An arginine on a strand of the N-acetyltransferase GCN5 from Rhodobacterales marked the site for a nanobody binder, with aromatic and acidic residues nearby. All structures and binding outcomes here were estimated by computation, and none was measured.

Target: MDVRIRPLVRDDSAAVGRIFFLAVHEGTRTAYTAAERLAWAGETIDLASWATRVAQLQGRVAELNGEPVGVMTIDARGYIDLAFVLPSCAGRGIGARLLRACAARAADLGATALSAHASLVARPFFEAQGWHVEAQEIVERRGVPLRRFRMTGPLPTDR

Starting nanobody: QVQLQESGGGLVQAGGSLRLSCAASGSIFSISDMGWYRQAPGKQRELLASITSGGKTKYADSVKDRFTISRDNAKNTVYLQINSLKPEDTAVYYCNSEVPYPFGRNYNYWGQGTQVTVSS

Residues are numbered sequentially along each chain, without an antibody numbering scheme. The arginine, Arg141, initially hydrogen-bonded to the backbone of the binder's Pro100. Each variant was made from, and compared with, the best design so far, called the baseline.

## S53I

The binder's Ser53, in CDR2, had no steady target contact. The predicted affinity of the S53I variant came out ahead, making it the baseline. Isoleucine made no steady contact either, so the interface did not explain the gain.

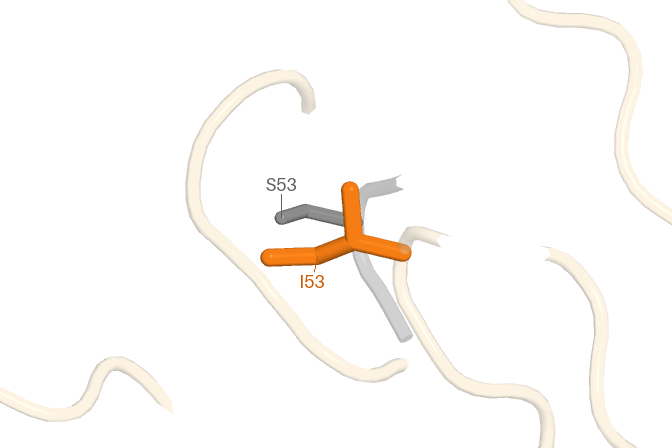
S53I is shown with no target residue close enough to draw; close-ups color old side chains gray, new ones orange and target residues blue. The close-ups each come from a single predicted structure, whose polar contacts are dashed; the text counts only contacts that most of the models share.

## V99P

V99P replaced a CDR3 valine that only grazed the target's Arg141. It was predicted to favor complex formation and was kept. The pose shifted, and Pro99 formed a backbone hydrogen bond to Arg141. The binder's Asp33 gained salt bridges to target Arg53 and Arg141, and its Thr52 bonded to Asp46, while its Ser27 and Ile31 lost contacts. Proline may have stiffened the loop in a useful shape.

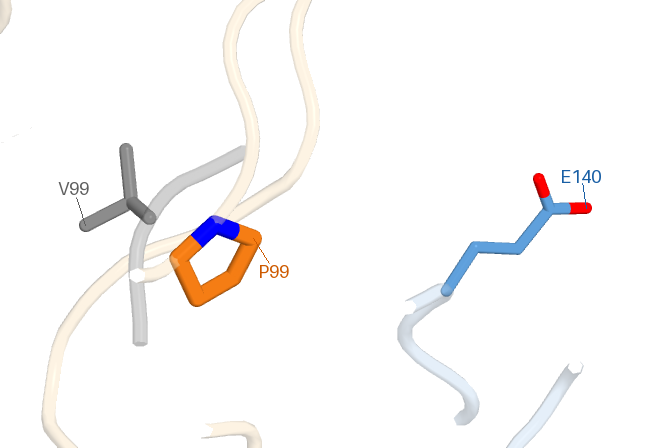
V99P is shown near target Glu140, with the old binder laid onto the new pose.

## D33N/P100G

The binder's Asp33, in CDR1, paired with target Arg53 and Arg141, while Pro100 in CDR3 packed against the former and bonded to the latter. When D33N/P100G was introduced, predicted binding declined, and the baseline stood. Asn33 formed no salt bridges, and Gly100 kept only the backbone bond. Lost charge or added flexibility could have been responsible.

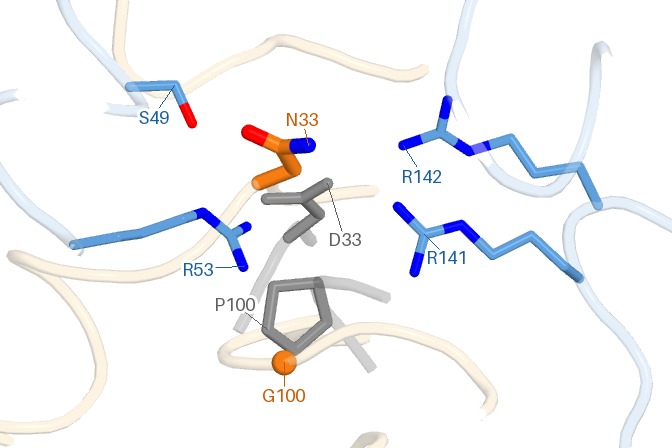
D33N/P100G is shown with target Ser49, Arg53, Arg141 and Arg142.

## I31G/K58I/Y101W

The binder's Ile31 (CDR1) and Lys58 (CDR2) lacked steady contacts, whereas Tyr101 (CDR3) lay against target Phe20, Arg53, Asp81 and Leu82. The change I31G/K58I/Y101W enhanced predicted binding and was carried forward. Trp101 kept those neighbors and a hydrogen bond to Asp81, and also reached Trp50 and Leu57. Ile58 packed against Arg142, while Gly31 made no steady contact. The larger ring plausibly filled a hydrophobic pocket better, though its contribution was not isolated.

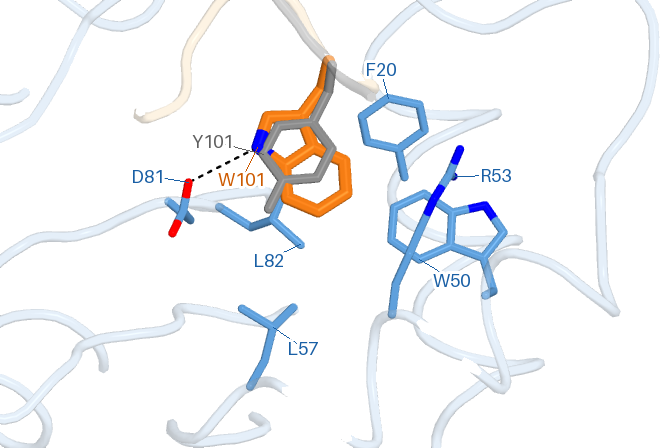
Y101W is shown with target Phe20, Trp50, Arg53, Leu57, Asp81 and Leu82.

## I53G

By now the binder's Ile53 rested on the target's helical Ser49 and Thr52. The predicted outcome of I53G was a large loss of affinity, and it was rejected. Glycine merely brushed Ser49, and the binder's Trp101 lost its hydrogen bond to Asp81. Isoleucine's bulk probably helped seat CDR2 on the helix.

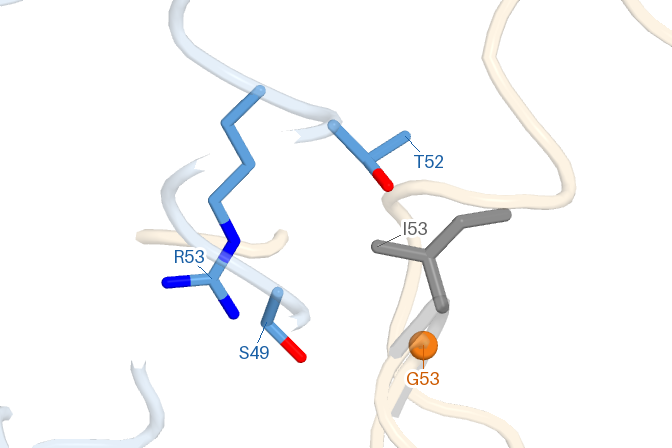
I53G is shown with target Ser49, Thr52 and Arg53.

## R105Q

The binder's Arg105, in CDR3, formed salt bridges with target Asp75 and Asp81 and lay against Tyr79. The R105Q variant lost predicted affinity and was dropped. Glutamine retained Tyr79 and hydrogen-bonded to Arg77, but gave up the aspartates, suggesting that this acidic patch preferred a positive charge.

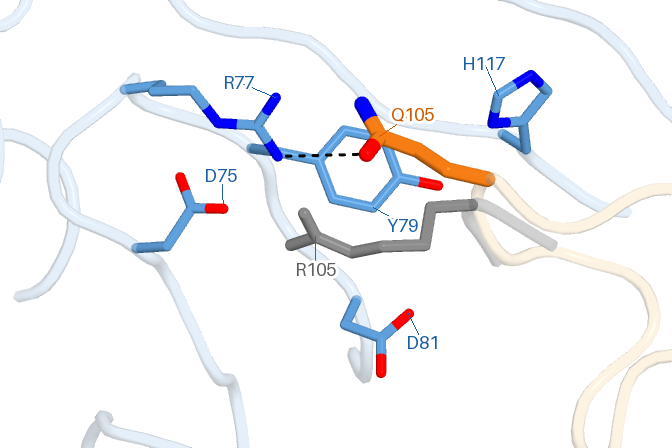
R105Q is shown with target Asp75, Arg77, Tyr79, Asp81 and His117.

## T52S/N106R

The binder's Thr52 (CDR2) hydrogen-bonded to target Asp46 and Ser49, and Asn106 (CDR3) bonded through its backbone to Arg148. The T52S/N106R variant came out ahead in predicted affinity and became the baseline. Both new residues kept these bonds, and a little packing was lost elsewhere. The contacts did not account for the gain or assign it to either mutation.

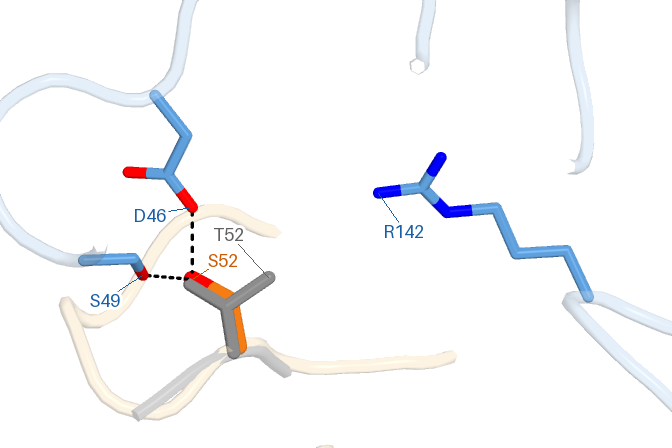
T52S is shown with target Asp46, Ser49 and Arg142.

## M34N

The binder's Met34, in CDR1, made no steady target contact. M34N was expected to favor complex formation and was retained. Asparagine also stayed off the target, but neighboring Asp33 now packed against Arg141, while the binder's Lys56 lost a bond to the Thr44 backbone. Any benefit was presumably indirect.

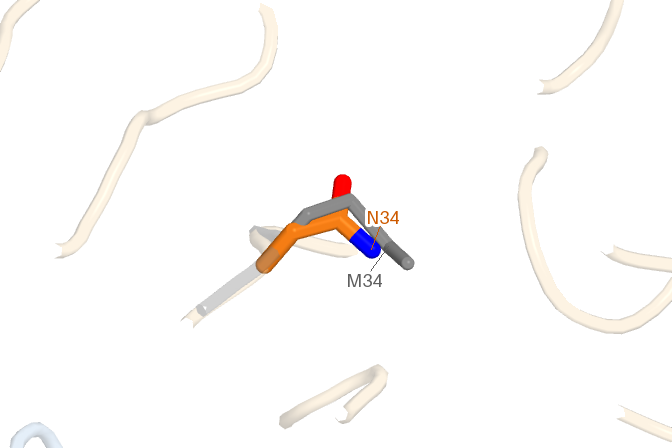
M34N is shown with no target residue close enough to draw.

## D33F/P100I

The binder's Asp33 still paired with target Arg53 and Arg141, and the Pro100 backbone bonded to Arg141. With D33F/P100I introduced, predicted binding fell steeply, and the baseline was unchanged. The complex could not be modelled reliably. Phenylalanine could not have supplied the salt bridges, but replacing the proline may also have mattered.

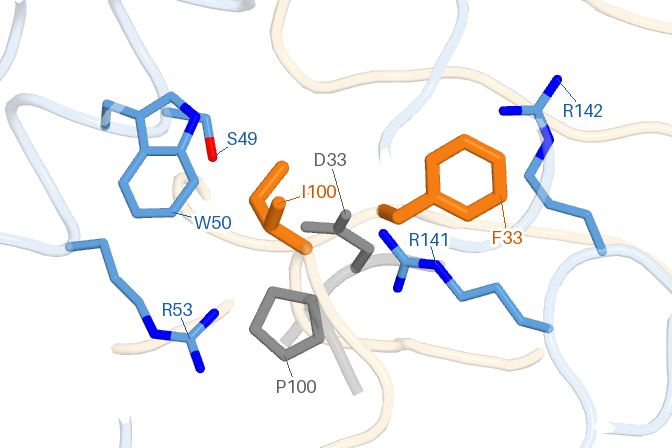
D33F/P100I is shown with target Ser49, Trp50, Arg53, Arg141 and Arg142.

## E98S/F103W/G104L

In CDR3, Glu98 formed a salt bridge with target Arg141, and Phe103 sat among Tyr32, Trp40, Ala118, Ser119 and Arg148. The Gly104 backbone bonded to Tyr79, His117 and Arg148. The change E98S/F103W/G104L severely impaired predicted binding and was discarded. No trustworthy pose emerged. Charge loss and crowding were both plausible causes, and could not be separated.

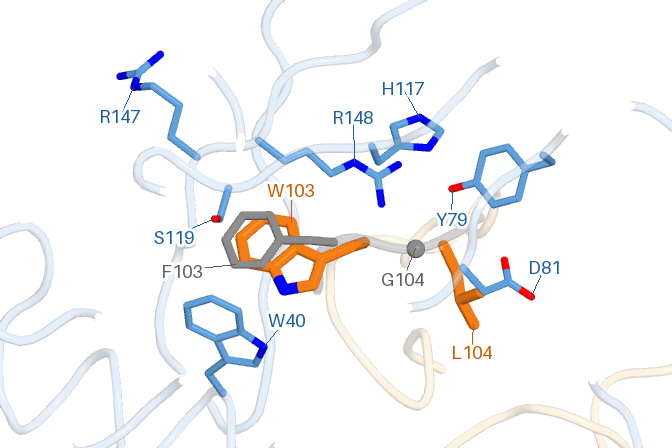
F103W and G104L are shown with target Trp40, Tyr79, Asp81, His117, Ser119, Arg147 and Arg148.

## P102E

The binder's Pro102, in CDR3, lay against target Trp40 and Leu146, its backbone bonded to Arg148. For P102E, the prediction was a large loss of affinity, so proline stayed. The variant's placement was too uncertain to read contacts from. A flexible, charged side chain probably suited these nonpolar neighbors poorly.

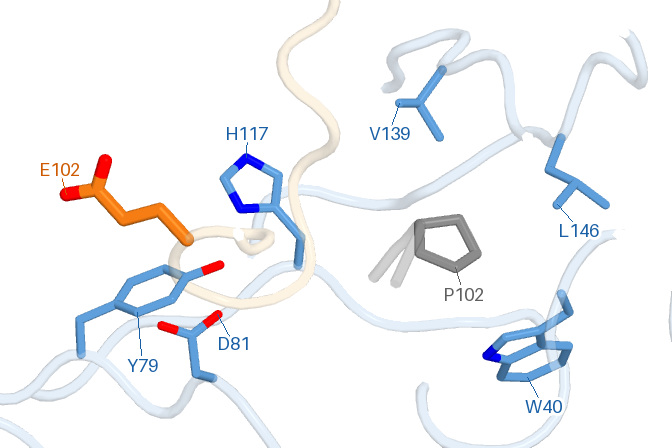
P102E is laid onto the earlier design's pose, with target Trp40, Tyr79, Asp81, His117, Val139 and Leu146.

## D33N/F103V/R105H

The binder's Asp33 and Arg105 held salt bridges to the target's arginines and aspartates, respectively, and Phe103 occupied the pocket beside Trp40. The D33N/F103V/R105H variant lost much predicted affinity and was set aside. The pose moved and those salt bridges vanished. Val103 made only a backbone bond to Asp81, and His105 only a backbone bond to Tyr79. Lost charge pairing and lost aromatic packing may both have contributed.

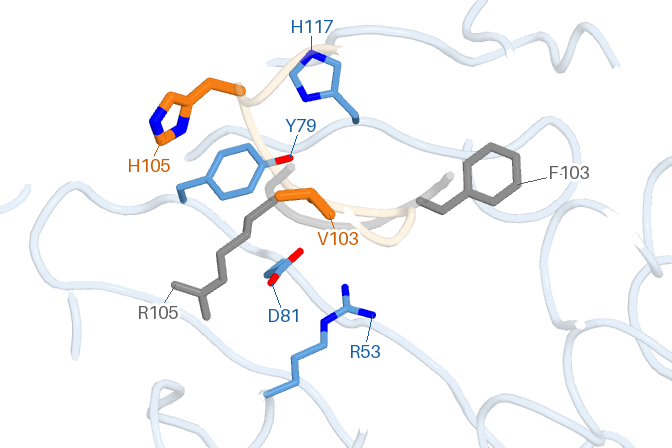
F103V and R105H are shown with target Arg53, Tyr79, Asp81 and His117, with the old binder laid onto the new pose.

## P99W

The binder's Pro99 bonded through its backbone to target Arg141. The predicted affinity of the P99W variant came out far behind, and the baseline held. Tryptophan scarcely reached Asp81 and Arg141. Further along CDR3, Gly104 lost its bond to His117, Arg105 its salt bridge to Asp81, and Arg106 its bond to Arg148. As with the earlier valine, this suggested that proline helped shape the loop.

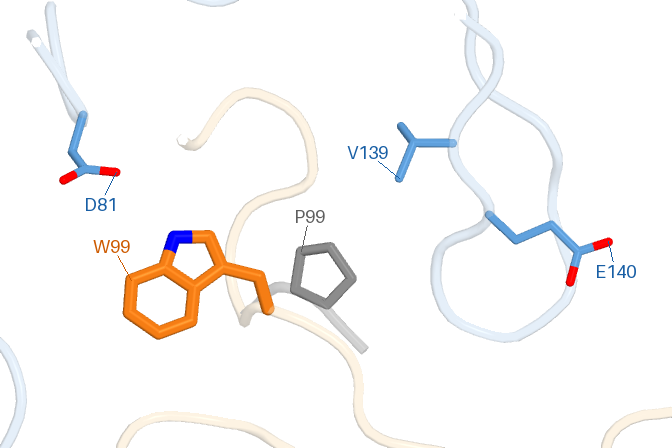
P99W is shown with target Asp81, Val139 and Glu140.

## I53P

The binder's Ile53 packed against target Ser49 and Thr52. I53P was predicted to strongly disfavor complex formation and was not kept. Proline only skimmed target Ser49 and Arg53, and the binder's Glu98 lost its salt bridge to Arg141. Like serine and glycine, proline may have offered too little nonpolar reach.

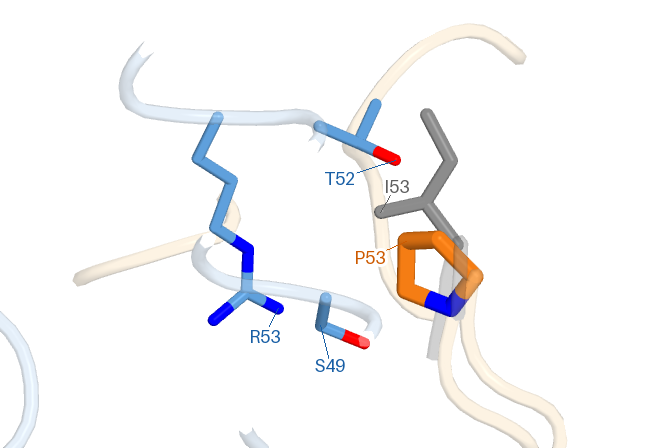
I53P is shown with target Ser49, Thr52 and Arg53.

## S52Q

The binder's Ser52 hydrogen-bonded to target Asp46 and Ser49. When S52Q was introduced, predicted binding declined sharply, and serine remained. Glutamine bonded to Arg142 instead, and the binder's Asp33 lost its salt bridge to target Arg53. The longer side chain apparently could not fit where threonine and serine had.

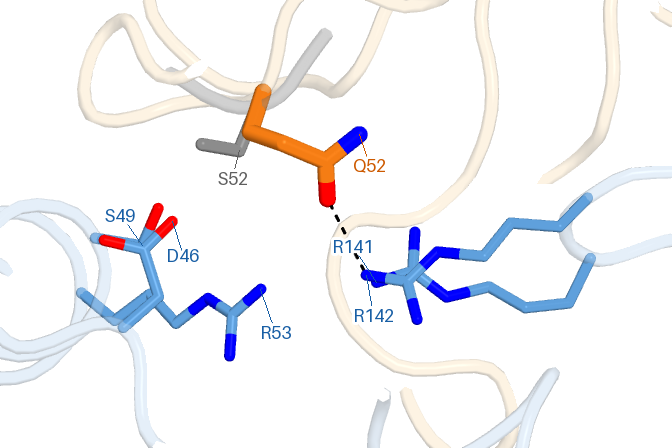
S52Q is shown with target Asp46, Ser49, Arg53, Arg141 and Arg142.

## What the target wanted

The best design carried I31G/M34N/T52S/S53I/K58I/V99P/Y101W/N106R. It had a confidently modelled interface and far better predicted binding than the starting nanobody.

Final nanobody: QVQLQESGGGLVQAGGSLRLSCAASGSIFSGSDNGWYRQAPGKQRELLASISIGGKTIYADSVKDRFTISRDNAKNTVYLQINSLKPEDTAVYYCNSEPPWPFGRRYNYWGQGTQVTVSS

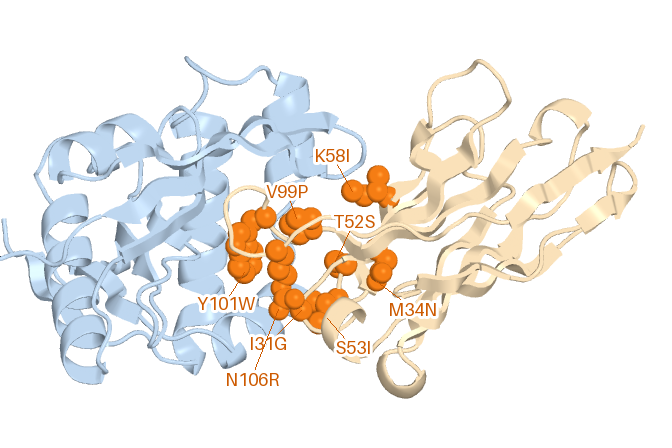
The final complex is shown with the target pale blue, the binder pale orange and side chains that differ from the start as orange spheres.

The predictions favored a CDR3 with prolines at 99 and 102 and a positive Arg105 facing the target's Asp75 and Asp81. In CDR2, they favored a small hydroxyl side chain at 52 for target Asp46 and Ser49, and isoleucine at 53 against the helix.

On weaker evidence, from combined mutations, they also favored acidic binder residues at 33 and 98 facing Arg141, proline at 100, aromatic Trp101 and Phe103 in the hydrophobic pockets, and glycine at 104. They argued against removing the paired charges, placing tryptophan at 99 or glutamate at 102, lengthening residue 52, or shrinking residue 53.